The target was the CoA binding domain protein from Oxalobacter.

Target sequence: MIVKDEAGIKDILQKNHVVAIVGFSTDENKGGHYVPKFLKEHGYQIVPVNPTISEGLGEKAYASLKDIPFPVDIVDCFRRAEAMPEIARDAVAIGAKVLWMQKGIESEEAAKIASDAGLKVVSDRCMLEQYTELFLK

Starting minibinder sequence: GIDFANMTDDEVREYMSRIYDDGFDGKYTSEQMVAYLERLKAQAGGRNAEFDAVVDRMLDMYRREIAAANQ

Co-folded model of the target and the binder:
Amino acid sequence: MIVKDEAGIKDILQKNHVVAIVGFSTDENKGGHYVPKFLKEHGYQIVPVNPTISEGLGEKAYASLKDIPFPVDIVDCFRRAEAMPEIARDAVAIGAKVLWMQKGIESEEAAKIASDAGLKVVSDRCMLEQYTELFLK
Amino acid sequence: GIDFANMTDDEVREYMSRIYDDGFDGKYTSEQMVAYLERLKAQAGGRNAEFDAVVDRMLDMYRREIAAANQ
Repeated sequence: MIVKDEAGIKDILQKNHVVAIVGFSTDENKGGHYVPKFLKEHGYQIVPVNPTISEGLGEKAYASLKDIPFPVDIVDCFRRAEAMPEIARDAVAIGAKVLWMQKGIESEEAAKIASDAGLKVVSDRCMLEQYTELFLK
Repeated sequence: GIDFANMTDDEVREYMSRIYDDGFDGKYTSEQMVAYLERLKAQAGGRNAEFDAVVDRMLDMYRREIAAANQ
């Protein structure tokens, strides 16, 4: 189901804890770094997914979603739209509950793959901005 | 001029992390990234096992993206 309303976004943010960060970045100036840093500071367990590193923000990094040996609630994506269909298939395969495409990222194909499998889908929204708007203002 | 044979594991990760981040922010297709990474691997000539391991993980990622797009 594609989630666009405030109540649905709030529910996703309140009920989920483990957030895999696909496209995690070591560059502090990129959303793939400062958004998961914010999430970790606000009580989420972040799981960096980036094939080039062994750890990020003090957490073990994994090369792909399928390598994560524990359940993931939210697949939070910082990769370009071309990458999104494969990421969506992986999110379904590992039993994630939510596919979240960050600001500037939309893929109708990925949204359909995930929503057809019963995942909630959020597109073109920043988790940091949504959390701040809904809980910190 | 990159001296792939003498890169430390940390230098390899930093170098490849920049490629992962910088790259190719929508300018290049997954197919173009595969071609680029294959060329880098050839330049390294098998002389750095960590470099080969990281490049192979990136290649696997992009090849799966290509396969998924064709399904």

All structures and binding outcomes described here were computed rather than measured.

## Design 1

For this binder, Y62R/E65D/A68V was predicted to hinder binding severely. Binder E65 had formed salt bridges with target R79 and R80, whereas the shorter D65 sat near the like charge of target E86. The new R62 paired with that glutamate, but V68 lost alanine's contacts with target E86 and R89 and only grazed target K66. The whole binder also shifted, and no single replacement could be blamed. The starting sequence remained the reference, the best design so far.

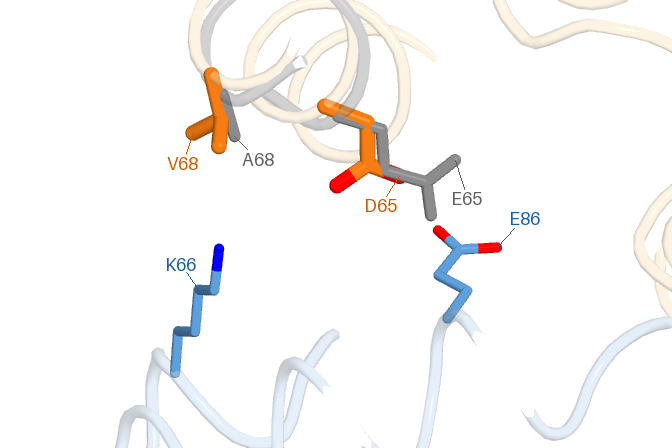
E65D/A68V near target K66 and E86, with the old binder laid onto the new pose, old side chains in gray, new ones in orange and target residues in blue. Here and below, any dashes link polar atoms that lie close in one sampled model; some don't hold up in repeat predictions, and the text doesn't count them.

## Design 2

The predicted change in binding for S30H was an increase. In binder helix 2, serine had hydrogen-bonded to target R80 and E82. Histidine instead rested against target E82 and A83, while the backbone of binder Y28 picked up a hydrogen bond to target R80. The ring's broader surface and that new bond may have outweighed the bonds lost. This design became the reference.

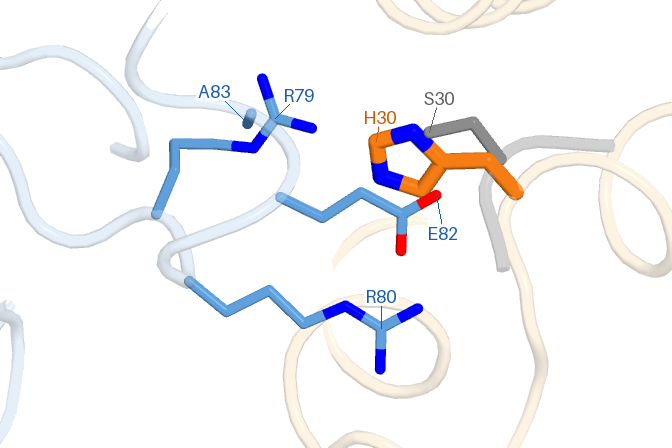
S30H beside target R79, R80, E82 and A83.

## Design 3

When D60E/A68S was modeled, the complex with the target was stabilized. Both positions lay in binder helix 3, where residue 60 made no lasting target contact in either form. S68 kept alanine's packing against target E86 and added hydrogen bonds to target E86 and R89. A small hydroxyl plausibly suited this charged patch, although A68S was not tested alone. Both replacements were carried forward.

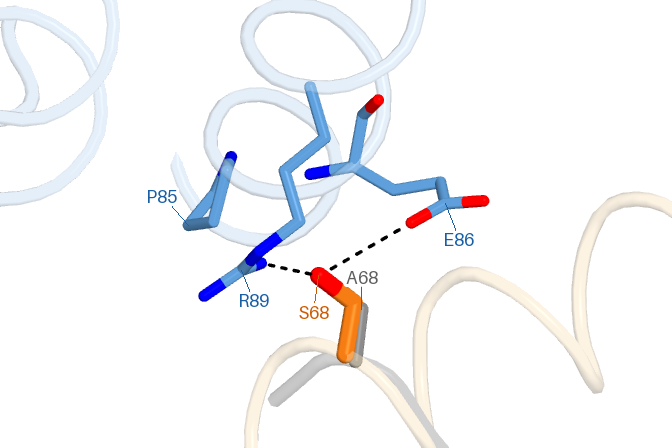
A68S beside target P85, E86 and R89.

## Design 4

With F24Y, predicted binding to the target moved downward. In binder helix 1, phenylalanine had made no consistent contact, whereas tyrosine lay against target F78 and R79 and hydrogen-bonded to the F78 backbone. Binder Q71 also gained a hydrogen bond to target R89. These added contacts did not explain the decline, and the reference was kept.

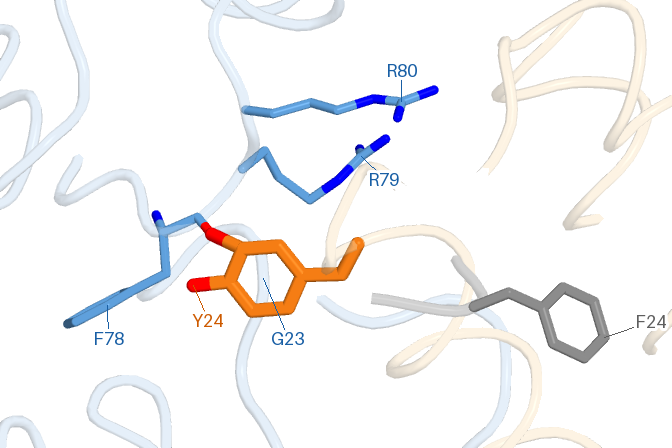
F24Y near target G23, F78, R79 and R80, with the old binder laid onto the new pose.

## Design 5

F24Y/Y28H/S68A was predicted to hinder binding. Binder Y24 touched target R79, and H28, in the loop after helix 1, preserved the backbone hydrogen bond to target R80. Returning to alanine at binder position 68 removed the hydrogen bonds to target E86 and R89. That loss may have contributed, as may F24Y, which had been unfavorable alone. The reference was unchanged.

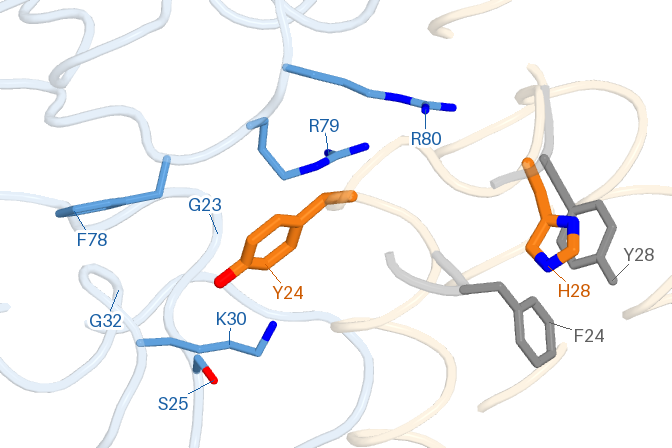
F24Y/Y28H near target G23, S25, K30, F78, R79 and R80, with the old binder laid onto the new pose.

## Design 6

The computed change in binding for R13F/R57M/Q71S was a large decrease. Binder R57, in helix 3, had hydrogen-bonded to the backbone of target P51. Methionine lay against target P51 and A63, but its side chain could not donate that bond. Binder positions 13 and 71 had been marginal to the interface, while binder M58 and M61 lost packing against target T52 and P51, respectively. The effects could not be separated, and none of the replacements was kept.

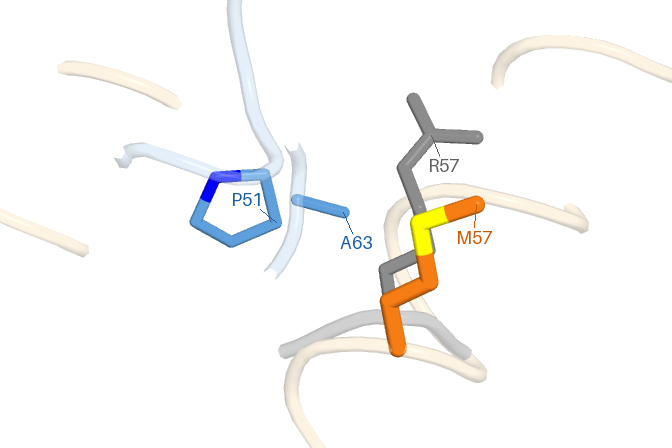
R57M beside target P51 and A63.

## Design 7

Modeling M16T/K27N/H30D gave a more stable complex. Binder T16 touched target T52 as methionine had, and N27 hydrogen-bonded to target R80, which lysine had hardly reached. Binder D30 retained packing against target E82 and gained a backbone hydrogen bond to it, despite their like charges. Elsewhere, binder F24 settled against target F78 and R80, and binder D25 against target K30. Exchanging a positive side chain for a neutral amide beside an arginine may have helped, but the gain belonged to the trio, which entered the reference together.

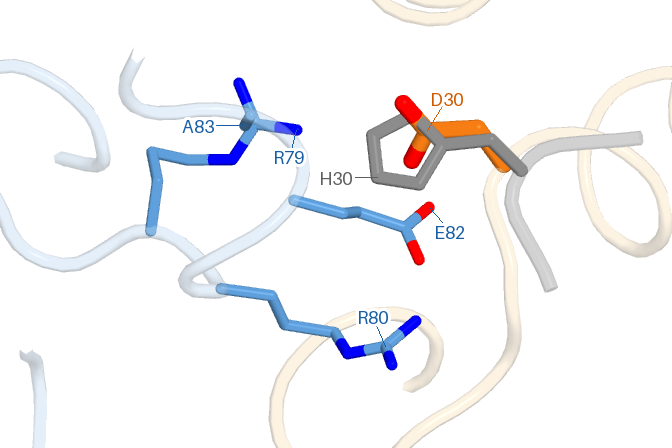
H30D beside target R79, R80, E82 and A83.

## Design 8

For R57L, the direction of predicted binding was downward. Leucine touched target A63 but gave up arginine's hydrogen bond to the target P51 backbone, and binder F24 and D25 lost some packing. Methionine had forfeited the same bond, suggesting that this position benefited from a long hydrogen-bond donor more than from hydrophobic bulk. The reference kept R57.

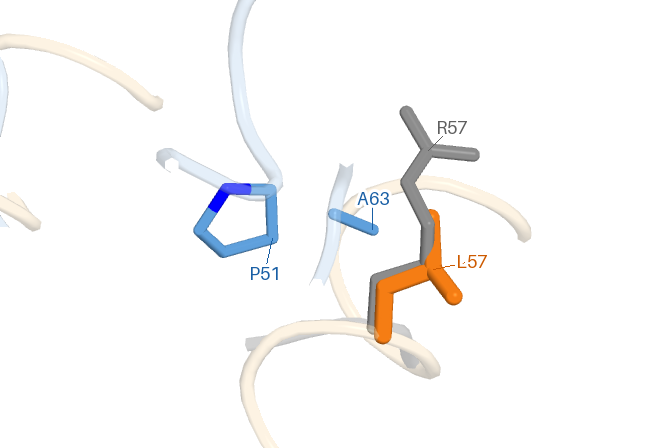
R57L beside target P51 and A63.

## Design 9

For this binder, Y20D was predicted to impair binding greatly. From helix 1, tyrosine had nestled against target G23, N50, P51 and T52 and hydrogen-bonded to the G23 backbone. Aspartate reached only T52, and binder D21 lost its hydrogen bond to target S25. A short, charged side chain probably could not fill the ring's space and was costly to shield from water. The replacement was discarded.

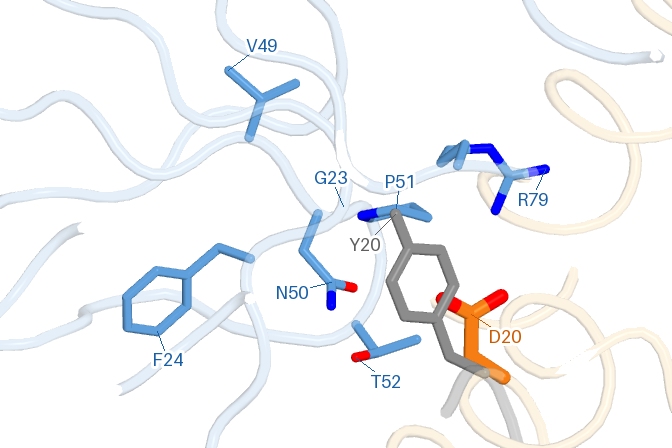
Y20D among target G23, F24, V49, N50, P51, T52 and R79.

## Design 10

The expected change in binding for N27D/S68E was a decrease. Binder D27 lost asparagine's hydrogen bond to target R80, despite offering an opposite charge. Binder E68 exchanged serine's hydrogen bonds for a salt bridge with target R89, but also approached target E86 and E109. Repulsion from those acids, the bond lost at position 27, or both may have outweighed the new pairing. The reference stood.

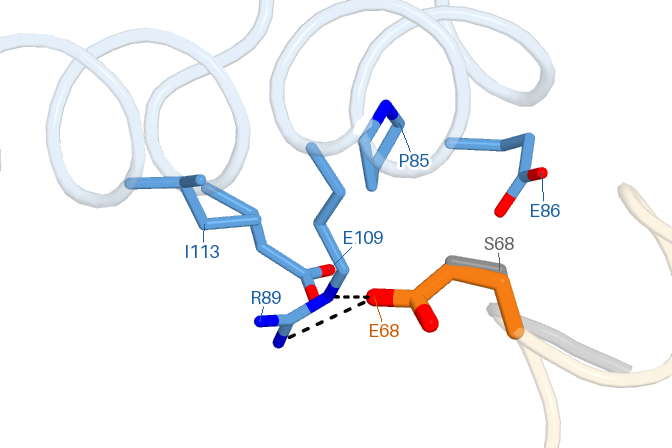
S68E among target P85, E86, R89, E109 and I113.

## Design 11

When Y20A/Y28L was modeled, the complex was destabilized. Binder A20 only brushed target N50 and T52, while L28 kept the backbone hydrogen bond to target R80. Binder F24 left target F78 and R80 for G23 and N50, which Y20 had covered. This partial substitution, or alanine's lack of charge, might explain why the decline was milder than with Y20D. Neither replacement was retained.

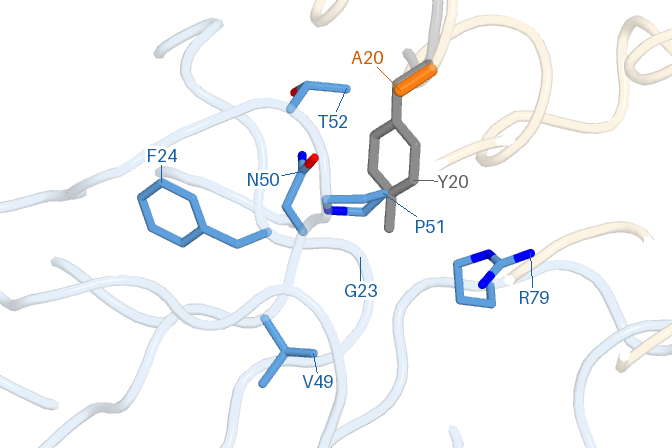
Y20A among target G23, F24, V49, N50, P51, T52 and R79.

## Design 12

With Y28Q/T29R, predicted binding went steeply downward. In the binder loop, Y28 had made a backbone hydrogen bond to target R80, and T29 had skimmed target R80 and E82. Neither new residue held a contact, and the binder shifted on the target. Histidine and leucine at position 28 had both preserved the bond, so the trouble may have been an altered loop shape or the added positive charge near target R80. The reference was kept.

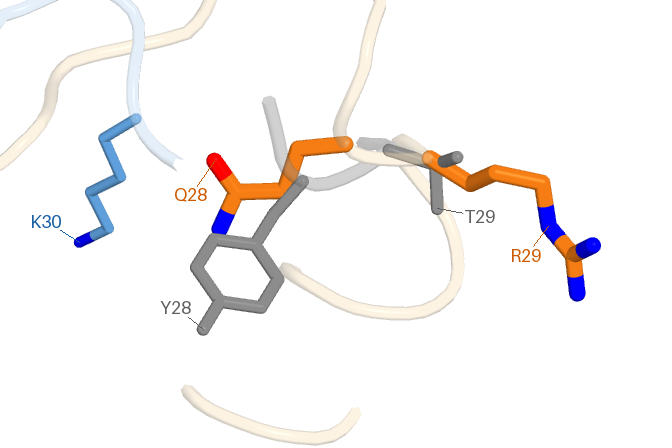
Y28Q/T29R and target K30, with the old binder laid onto the new pose.

## Design 13

R13Q/V54N was predicted to weaken binding. Binder Q13 gained packing against target I53, and N54, in helix 3, touched target T52 as valine had. Farther away, binder D30 lost its packing and backbone hydrogen bond with target E82. A polar amide may have suited valine's place poorly, but the local contacts offered no clear explanation. Both replacements were dropped.

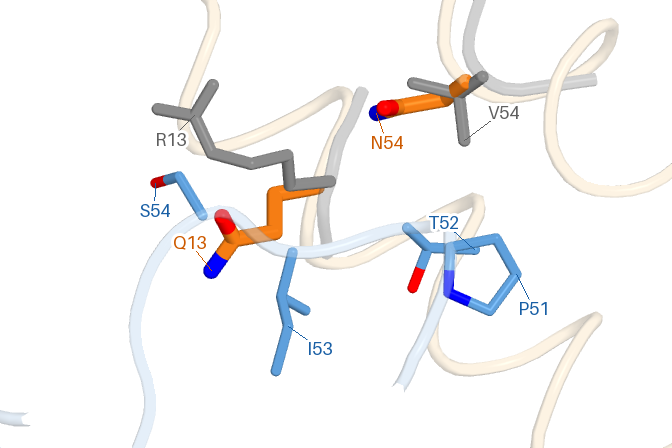
R13Q/V54N beside target P51, T52, I53 and S54.

## Design 14

The predicted change in binding for E65L was a large decrease. Leucine preserved glutamate's packing against target A83 and E86 but could not form its salt bridge with target R79. Binder D30 gained a salt bridge with target R80, while other contacts from binder F24, D25 and D30 disappeared. Because this replacement came alone, it gave good reason to think that a negative charge reaching target R79 mattered. E65 stayed in the reference.

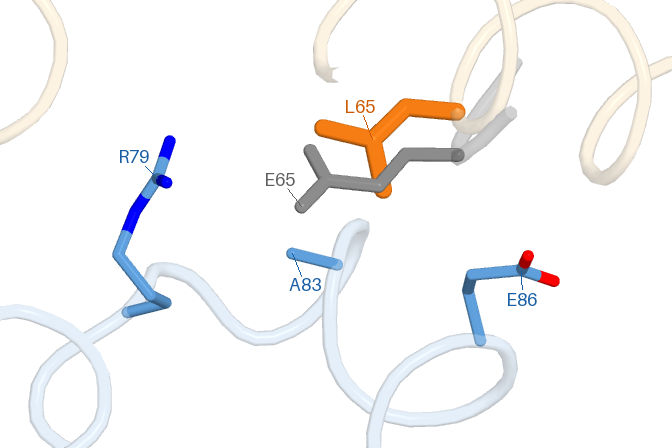
E65L beside target R79, A83 and E86.

## Design 15

Modeling R13F/D25E left the complex much less stable. Binder residue 13 remained at the fringe, near target T52 and S54. In helix 1, E25 still touched target K30 but lost aspartate's salt bridge to it, perhaps because the extra methylene misplaced the carboxylate. However, R13F had also appeared in an earlier steep decline, so either replacement could have been responsible. The reference did not change.

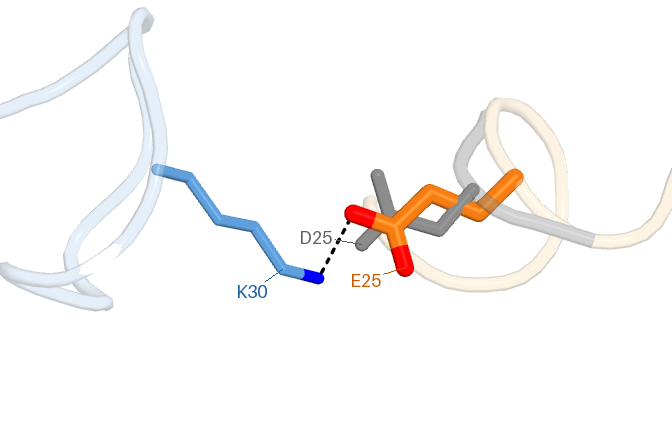
D25E beside target K30.

## Design 16

For T16Y/E65L, computed binding turned sharply downward. Binder Y16 lay against target T52 as threonine had, while L65 again lacked the salt bridge with target R79. Binder S17 and Y20 gained hydrogen bonds, but binder F24 lost contact with target F78 and R79. E65L alone had produced a large decline, so the effect of T16Y remained unclear. Neither was carried forward.

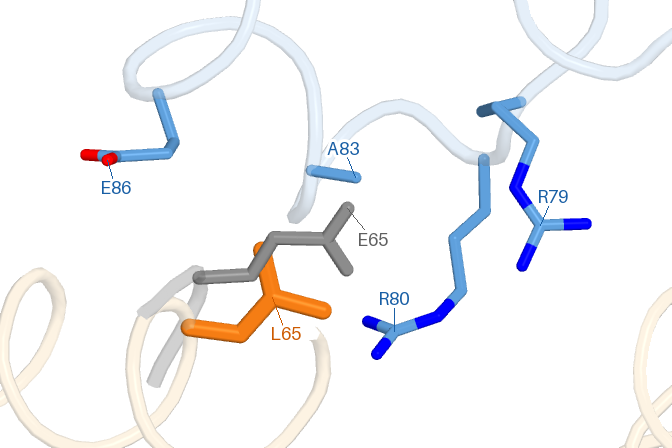
E65L beside target R79, R80, A83 and E86.

## Design 17

For this binder, T16S/Y28F/R64P was predicted to hinder binding severely. The design could not be placed reliably on the target, so its new contacts were unknown. In the reference, binder T16 had touched target T52, the Y28 backbone had bonded to target R80, and R64 had formed salt bridges with target E86 and D90. Proline lacks both that charge and a backbone NH and may have disrupted helix 3, though its effect was not isolated. The reference was retained.

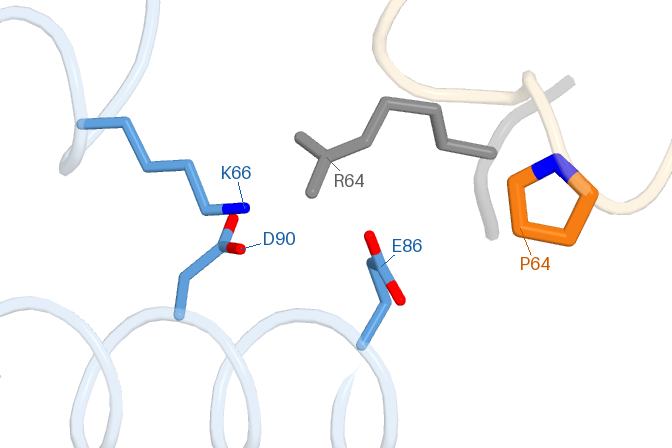
R64P near target K66, E86 and D90, with the variant laid onto the earlier design's pose.

## The best design and its lessons

Design 7 was the best overall, differing from the start by M16T/K27N/S30D/D60E/A68S. It was predicted to bind far better than the starting binder, and its interface was modeled with confidence.

Final sequence: GIDFANMTDDEVREYTSRIYDDGFDGNYTDEQMVAYLERLKAQAGGRNAEFDAVVDRMLEMYRREIASANQ

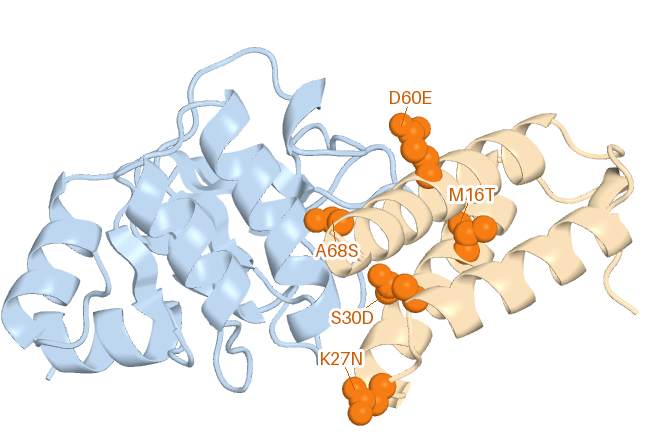
The whole final complex, with the target in pale blue, the binder in pale orange and side chains that differ from the start as orange spheres.

The predictions favored a binder with tyrosine at position 20, covering target G23 and N50 through T52; glutamate at 65, reaching target R79; and arginine at 57, bonding to the target P51 backbone. Single replacements supported each of these, and also favored phenylalanine over tyrosine at binder position 24. Binder V54, M58 and M61 supplied nonpolar packing around target P51 and T52, although the methionines were never varied.

With less certainty, since the replacements came in groups, the predictions favored binder D25 paired with target K30, binder R64 with target E86 and D90, and small, neutral hydrogen-bonding side chains at binder positions 27 and 68. Binder position 30 accommodated histidine or aspartate against target E82.

The changes to avoid, on this computed evidence, were shrinking binder Y20, exchanging binder R57 or E65 for a hydrophobic residue and, more tentatively, disturbing the loop beside target R80, crowding target E86 with further acids or putting proline into helix 3.